Variants of an antibody Fv against a CoA binding domain protein

The target, a CoA binding domain protein from Bacillota, possibly one domain of a longer chain: MTIQQALDQKVWAVIGATDKTEKFGYKIYKCLKDHGYEVYPVNPNVAEVDGDKCYSSLSALPVVPAVVDFVVPESAGLAALDECKELGISTVWLQPGADKPSVVEKAHALNLHVIQDCVLVQLP

The starting Fv: VH: QVQLVQSGAEVKKPGASVKVSCKAFGYGFERQIFHWVRQAPGQGLEWVGWIAPNPSVTKYAQKFQGRVTMTRDTSISTAYMELSRLRSDDTAVYYCARKDDPKPGELTIVWGQGTMVTVSS VL: DIQMTQSPSSVSASVGDRVTIACRASQDISYELNWYQQRPGKAPQLLIYAASKLASGVPSRFSGSGSGTDFTLTINSLQPEDFATYYCQQGYSSKWTFGGGTKLEIK

Predicted structure:
Amino acid sequence: MTIQQALDQKVWAVIGATDKTEKFGYKIYKCLKDHGYEVYPVNPNVAEVDGDKCYSSLSALPVVPAVVDFVVPESAGLAALDECKELGISTVWLQPGADKPSVVEKAHALNLHVIQDCVLVQLP
Amino acid sequence: QVQLVQSGAEVKKPGASVKVSCKAFGYGFERQIFHWVRQAPGQGLEWVGWIAPNPSVTKYAQKFQGRVTMTRDTSISTAYMELSRLRSDDTAVYYCARKDDPKPGELTIVWGQGTMVTVSS
Amino acid sequence: DIQMTQSPSSVSASVGDRVTIACRASQDISYELNWYQQRPGKAPQLLIYAASKLASGVPSRFSGSGSGTDFTLTINSLQPEDFATYYCQQGYSSKWTFGGGTKLEIK
């Protein structure tokens, strides 16, 4: 799956979304939302992001996203990859800093489609 | 508004199969996860499993693994649960349920009215 | 699996009383805890989601609190329609699990 093919998918989740507007997780979430994506924020420590209910895990979502955007440390990313496989999610988008070699290697070992890029660069 | 309407009550003999339907009215069927939960007479709520759309992915409680099949038909907005090799302890009301977000930031969980399945010899 | 332990199993109370129901998860579930009310012969109805948020149309006499492993449903000033069975449920995992229920009976 190319970067453009992923950007053509309507339903996204952002793991590491946050209500702290200065943080990368907020900016990624807000960018997707403002560009008309159906985007769901996921963070076990946050109740709401930009006025929207934040879910504690991918398993808590009401829908299955087509693309999962990762804005989390290595350990959280590794756990979330297992959740992606469990839920039948096939495409993961690893933001800068979330794309540690171990995360990339595990995503490939799980036969997930991996994109290493920044949504803020791709969606001006 | 979303509503879930289930098929009518069924009486079955041990060893038979039952297929319960859950028709969704309103929006979102094609993207929603449907859960199935049962309740034996006088007992609590017991999760049976769920089905996700596109691709259709299912997960079942371990005790039903091998006996339950969940399917969906998007063309008629209907989810199904089929339970085979029925036993008397499968007698229960079977509910479908789904999460819904009718207003951004508000979560609700919509339940069907329930389908009584009675298994008796 | 995440086990949900609910207590008490039953409560006798009068109209106007305050009732508290407890729910404990076997592991940290953050705030992904729901409370349901079930009247006899009816489907469960959502009262509280995300541990403390009232579902649409639920009277303010219902409140929820807690996070992590320990959660509480409180009903202030019981009304005749509140005599029902209450269940907690974790939505943290894709495998839902429910508490054993608390039957609230009129004294």
């Amino acid at each position: 799956m190319t970067i453009q093919q992923a950007l053509d998918q309507k339903v996204w989740a952002v793991i590491g979304a946050t209500d702290k507007t200065e943080k990368f997780g907020y900016k990624i979430y807000k960018c997707l939302k403002d560009h008309g994506y159906e985007v769901y924020p996921v963070n076990p420590n946050v109740a709401e992001v930009d006025g929207d209910k934040c879910y504690s895990s991918l398993s808590a979502l009401p829908v299955v996203p087509a693309v999962v955007d990762f804005v989390v440390p290595e350990s959280a990313g590794l756990a979330a990859l297992d959740e992606c496989k469990e839920l039948g999610i096939s495409t993961v988008w690893l933001q800068p800093g979330a794309d540690k070699p171990s995360v990339v290697e595990k995503a490939h070992a799980l036969n997930l489609h991996v994109i290493q890029d920044c949504v803020l660069v791709q969606l001006p | 508004q979303v509503q879930l309407v289930q098929s009518g009550a069924e009486v079955k003999k041990p060893g038979a199969s039952v297929k319960v339907s859950c028709k969704a009215f309103g929006y979102g069927f094609e993207r929603q996860i449907f859960h199935w939960v049962r309740q034996a007479p006088g007992q609590g709520l017991e999760w049976v499993g769920w089905i996700a759309p596109n691709p259709s992915v299912t997960k079942y409680a371990q005790k039903f693994q091998g006996r339950v099949t969940m399917t969906r038909d998007t063309s008629i907005s209907t989810a199904y649960m089929e339970l085979s090799r029925l036993r008397s302890d499968d007698t229960a009301v079977y509910y479908c349920a789904r999460k819904d977000d009718p207003k951004p930031g508000e979560l609700t969980i919509v339940w069907g009215q329930g389908t009584m399945v009675t298994v008796s010899s | 699996d995440i086990q949900m332990t609910q207590s008490p199993s039953s409560v006798s109370a009068s109209v106007g009383d305050r009732v508290t129901i407890a729910c404990r998860a076997s592991q940290d579930i953050s705030y992904e805890l729901n409370w349901y009310q079930q009247r006899p012969g009816k489907a469960p109805q959502l009262l509280i989601y995300a541990a403390s948020k009232l579902a649409s149309g639920v009277p303010s006499r219902f409140s929820g609190s807690g996070s992590g492993t320990d959660f509480t449903l409180t009903i202030n000033s019981l009304q005749p329609e509140d005599f029902a069975t209450y269940y907690c449920q974790q939505g943290y995992s894709s495998k839902w699990t429910f508490g054993g229920g608390t039957k609230l009976e009129i004294k």

The site is mostly loop, running from Pro44 through Lys53 and Ser56 to Pro62 and Val64, with helical Glu86 and Leu87 alongside. Binder residues carry HC or LC for heavy or light chain and are numbered sequentially along each chain; unprefixed residues are the target's. All structures and outcomes come from comparing computed models, not from measurement. Each variant is built on the working design, which changes only when a variant improves on it.

The first variant puts glycine in place of LC Ala50, which grazes Lys53, and aspartate in place of LC Ser94, which grazes Ser59 and Glu86. The predicted outcome is no real change in binding, and neither mutation is kept. The aspartate sits near the like charge of Glu86, a cost perhaps offset by new HC packing on Tyr40 and Pro62.

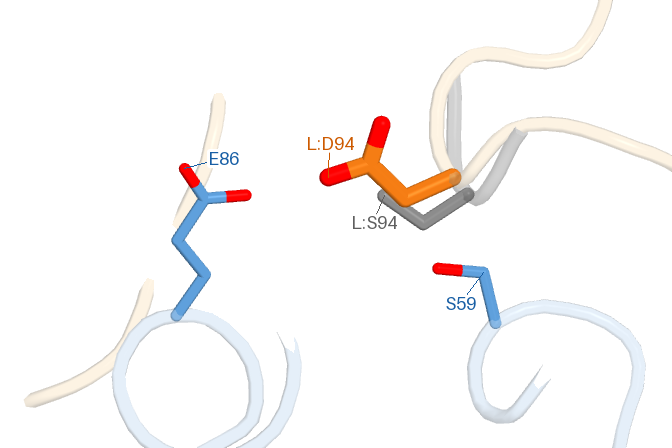
Aspartate (orange) in place of LC Ser94 (gray), with target Ser59 and Glu86 (blue). Throughout, dashed lines are the polar contacts of just the one model drawn; the discussion ignores those that don't recur across predictions.

Next comes phenylalanine in place of LC Tyr31, which has only slight contact with Pro44 and Ser56. According to the prediction, this makes the binder better at holding the target, and it enters the working design. The ring now lies against Val46, Ala47 and Cys54, a largely nonpolar patch that probably suits it better without the hydroxyl.

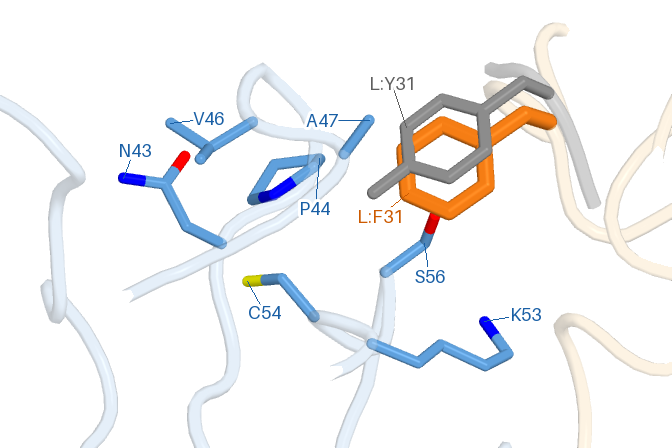
Phenylalanine in place of LC Tyr31, with Val46, Ala47 and Cys54.

Proline in place of LC Phe31 exchanges the ring on that patch for a smaller one. If this mutation were made, binding would probably be compromised. Proline only brushes Ser56, and neighboring LC Ser30 loses its hydrogen bonds, suggesting too short a reach and perhaps an altered loop.

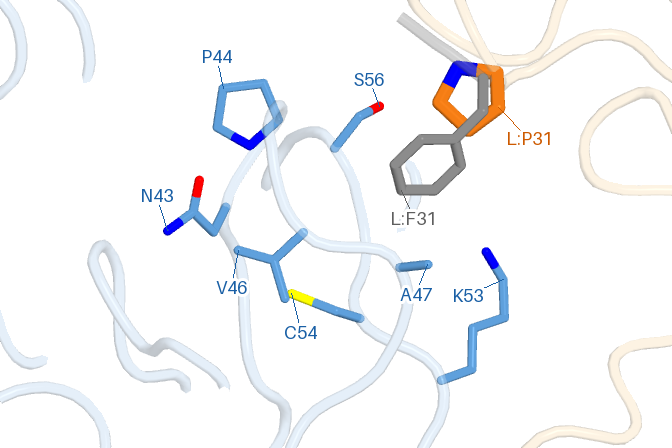
Proline in place of LC Phe31, with Val46, Ala47, Cys54 and Ser56.

Tryptophan in place of the same LC Phe31 is paired with glutamate in place of HC Leu107, which rests on Lys53. The computed outcome is a loss of binding. The glutamate forms a salt bridge with Lys53, while tryptophan spreads over Pro44 through Ala47 and Ser56 and hydrogen bonds to the Cys54 backbone. However, LC Tyr49 leaves Lys53 and LC Ser30 loses its bond to Ser56. New contacts may cost existing ones, though neither mutation can be blamed alone.

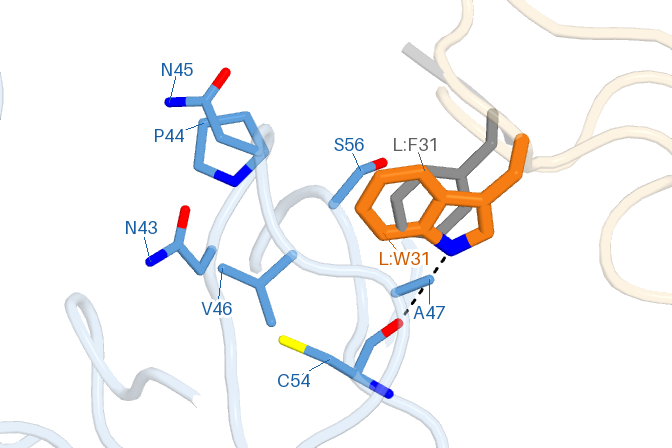
Tryptophan in place of LC Phe31, with Pro44, Val46, Ala47 and Cys54.

Another pair puts glutamate in place of HC Gly105, at the edge of Lys53, and tryptophan in place of LC Glu32. That LC glutamate forms a salt bridge with Lys53, hydrogen bonds to the backbone and side chain of Ser56, and packs against Ser56 and Ala60. The prediction makes this binder far worse at holding the target, with no reliable bound arrangement. Losing the polar network is a plausible cause, but the HC mutation may contribute.

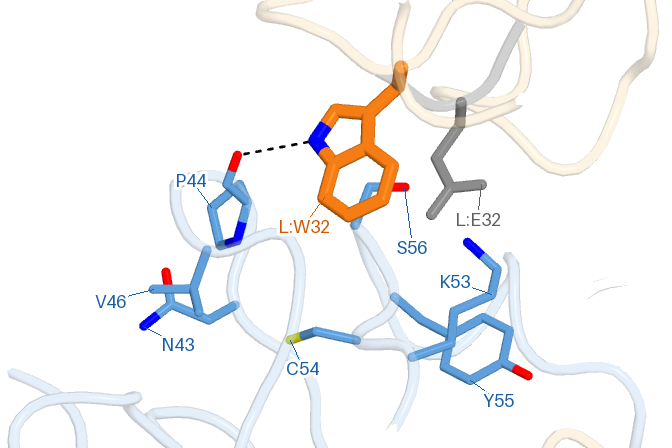
Tryptophan in place of LC Glu32, with Lys53, Tyr55 and Ser56.

Alanine in place of LC Ser30 changes a residue that lies against Pro44 and hydrogen bonds to its backbone and to Ser56. Binding would probably be improved, and the alanine is carried forward. Only the packing on Pro44 remains, so the contacts do not explain the gain. Possibly the hydrogen bonds fail to repay the cost of stripping water from the hydroxyl.

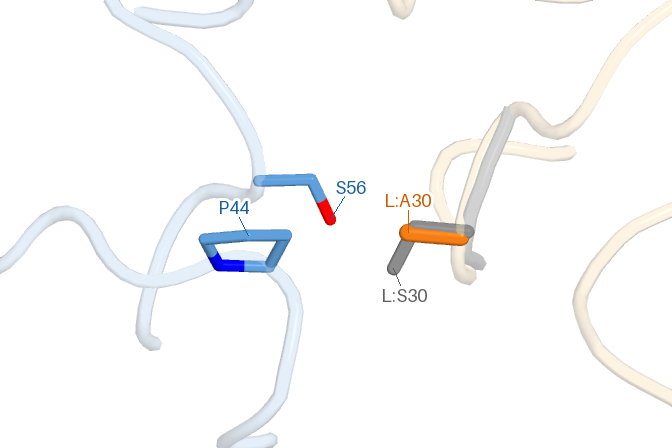
Alanine in place of LC Ser30, with Pro44 and Ser56.

Isoleucine in place of LC Ala30 then enlarges the side chain facing Pro44. The modelled outcome is a large loss of binding. Isoleucine reaches both Pro44 and Ser56, while HC Pro104 parts from Asp52. The branched side chain may be too bulky for the Fv to seat well.

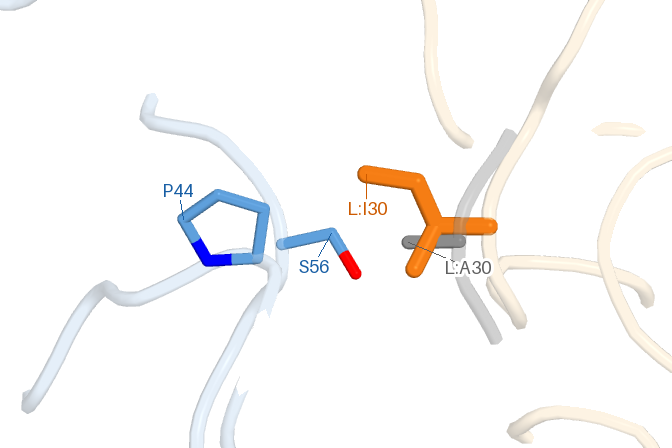
Isoleucine in place of LC Ala30, with Pro44 and Ser56.

In the third HC binding loop, alanine goes in place of HC Asp101, which hydrogen bonds to Tyr55. According to the prediction, the binder holds the target better, and this becomes the working design. The alanine and HC Leu107 both settle on Pro62, while Val64 gains packing from HC Pro53 and a backbone hydrogen bond with HC Arg31. A nonpolar group seems to suit the proline ring better than a carboxylate does.

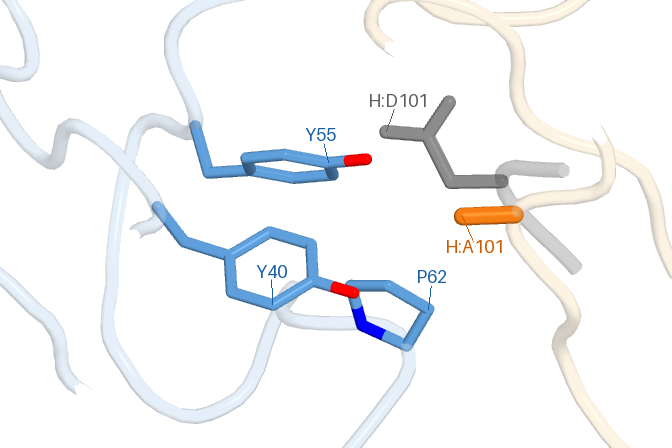
Alanine in place of HC Asp101, with Tyr40, Tyr55 and Pro62.

The next variant has valine in place of HC Ala101, on Pro62, and phenylalanine in place of HC Trp50, on Leu87. With these mutations, binding would probably be improved, and both are kept. Valine spans Tyr40 and Pro62, whereas phenylalanine only skims Glu86 and Leu87. Fuller packing by valine is an attractive explanation, but the two effects are not separated.

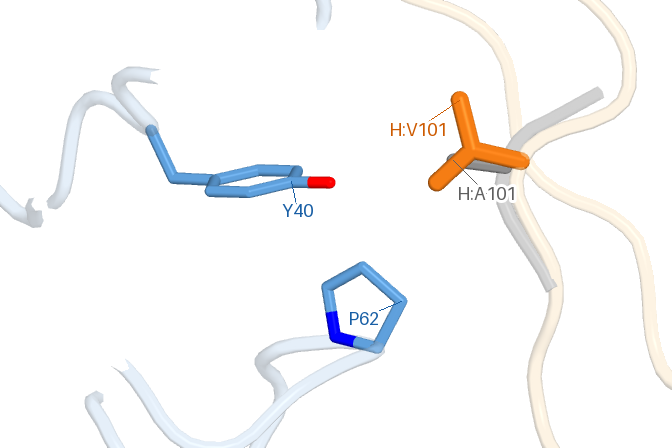
Valine in place of HC Ala101, with Tyr40 and Pro62.

Serine in place of LC Glu32 alters the partner of Lys53, Ser56 and Ala60, this time alone. The predicted outcome is a large loss of binding, and the model cannot place the Fv with confidence. Although polar, serine presumably lacks the length and charge to engage Lys53 and Ser56 together.

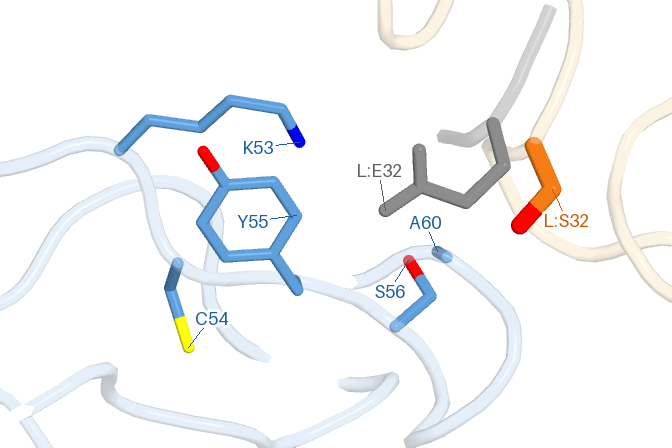
Serine in place of LC Glu32, laid onto the earlier design's pose, with Lys53, Ser56 and Ala60.

Lysine in place of LC Ser94 changes a residue that now hydrogen bonds to Glu86. By the prediction, the binder becomes far worse at holding the target. The lysine forms a salt bridge with Glu86, but HC Lys59 loses its own, and HC Lys99 loses hydrogen bonds to the Ser59 and Leu61 backbones. The added charge appears to compete for a partner already taken.

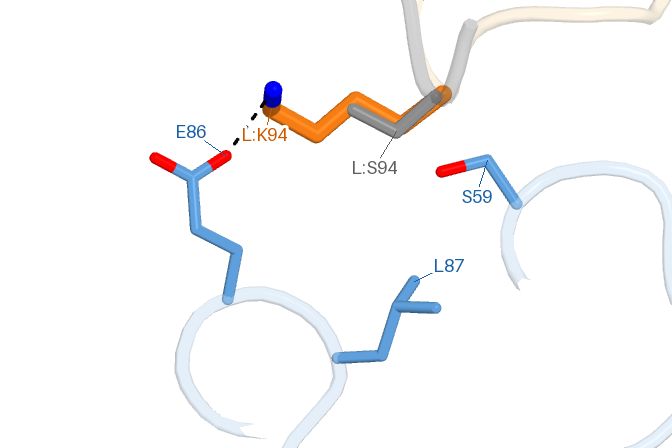
Lysine in place of LC Ser94, with Ser59, Glu86 and Leu87.

Alanine in place of LC Gly91 adds a methyl group where the loop lightly meets Ser59 and Ala60. Binding would probably be compromised. The contacts are unchanged and offer no explanation, although the loop may need glycine's backbone freedom.

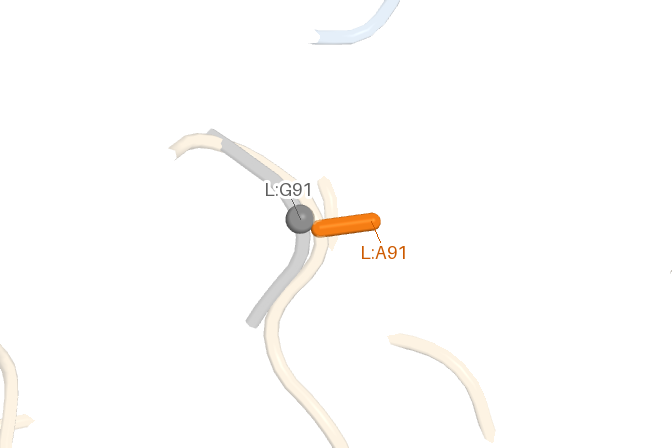
Alanine in place of LC Gly91, with no target residue close enough to draw.

In the same loop, aspartate goes in place of LC Ser93, which just reaches Ser59. The expected outcome is a loss of binding. Aspartate makes the same marginal contact and LC Phe31 picks up packing on Ala47, which leaves the loss unexplained.

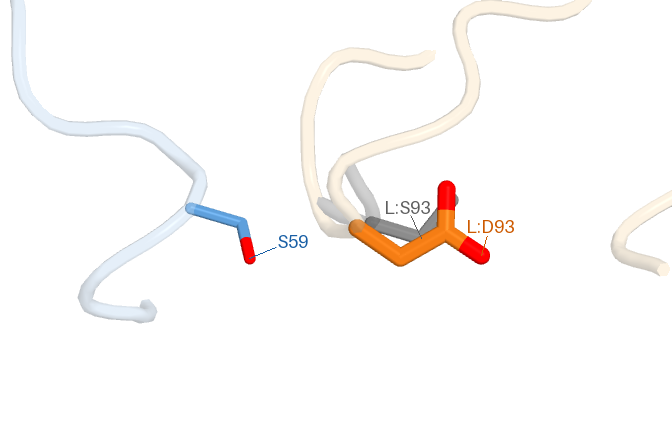
Aspartate in place of LC Ser93, with Ser59.

Leucine in place of HC Asn54, which grazes Gly88, accompanies leucine in place of LC Glu32, with its bonds to Lys53 and Ser56. According to the prediction, the binder holds the target far worse, and no dependable complex emerges. The HC mutation may matter, but leucine can make none of the glutamate's polar bonds, and the result matches the other replacements of LC Glu32.

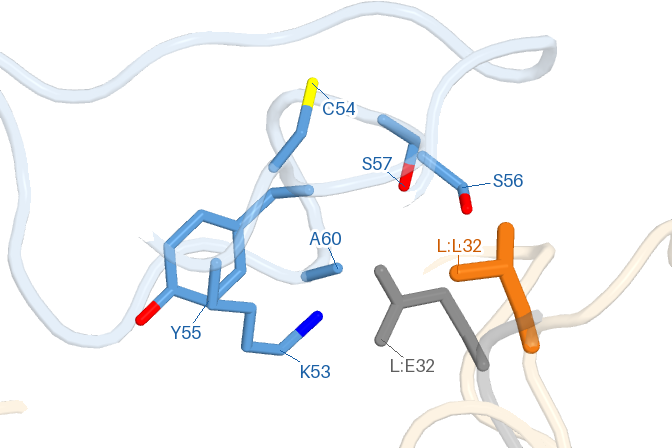
Leucine in place of LC Glu32, laid onto the earlier design's pose, with Lys53, Ser56 and Ala60.

The best design carries LC Ala30, LC Phe31, HC Phe50 and HC Val101, and is predicted to bind far better than the start, with a confidently modelled interface.

Its sequence: VH: QVQLVQSGAEVKKPGASVKVSCKAFGYGFERQIFHWVRQAPGQGLEWVGFIAPNPSVTKYAQKFQGRVTMTRDTSISTAYMELSRLRSDDTAVYYCARKDVPKPGELTIVWGQGTMVTVSS VL: DIQMTQSPSSVSASVGDRVTIACRASQDIAFELNWYQQRPGKAPQLLIYAASKLASGVPSRFSGSGSGTDFTLTINSLQPEDFATYYCQQGYSSKWTFGGGTKLEIK

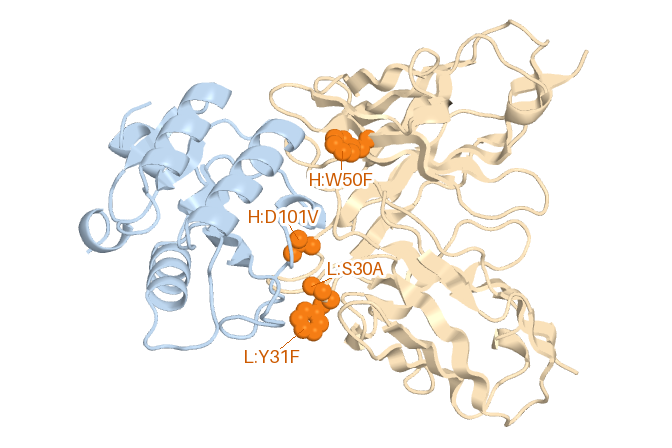
The final complex, target pale blue and binder pale orange, with side chains that differ from the start as orange spheres.

Against this target, the predictions favor a polar anchor with nonpolar packing around it. LC Glu32 is the anchor, engaging Lys53 and Ser56. Binder lysines add further polar links: HC Lys99 to the backbone from Ser59 to Leu61, HC Lys59 to Glu86, and LC Lys53 to Glu48. The surface of Tyr40, Pro62 and Val64 suits nonpolar side chains such as HC Val101, HC Leu107 and HC Ile33. Pro44 is best met by the small LC Ala30, and LC Phe31 is the preferred neighbor, although its packing is not prominent in the final model.

The predictions disfavor replacing LC Glu32, adding branched bulk at LC position 30, putting proline at LC position 31, or keeping aspartate at HC position 101. LC Gly91, LC Ser93 and LC Ser94 are best left as they are, above all without a lysine to compete for Glu86.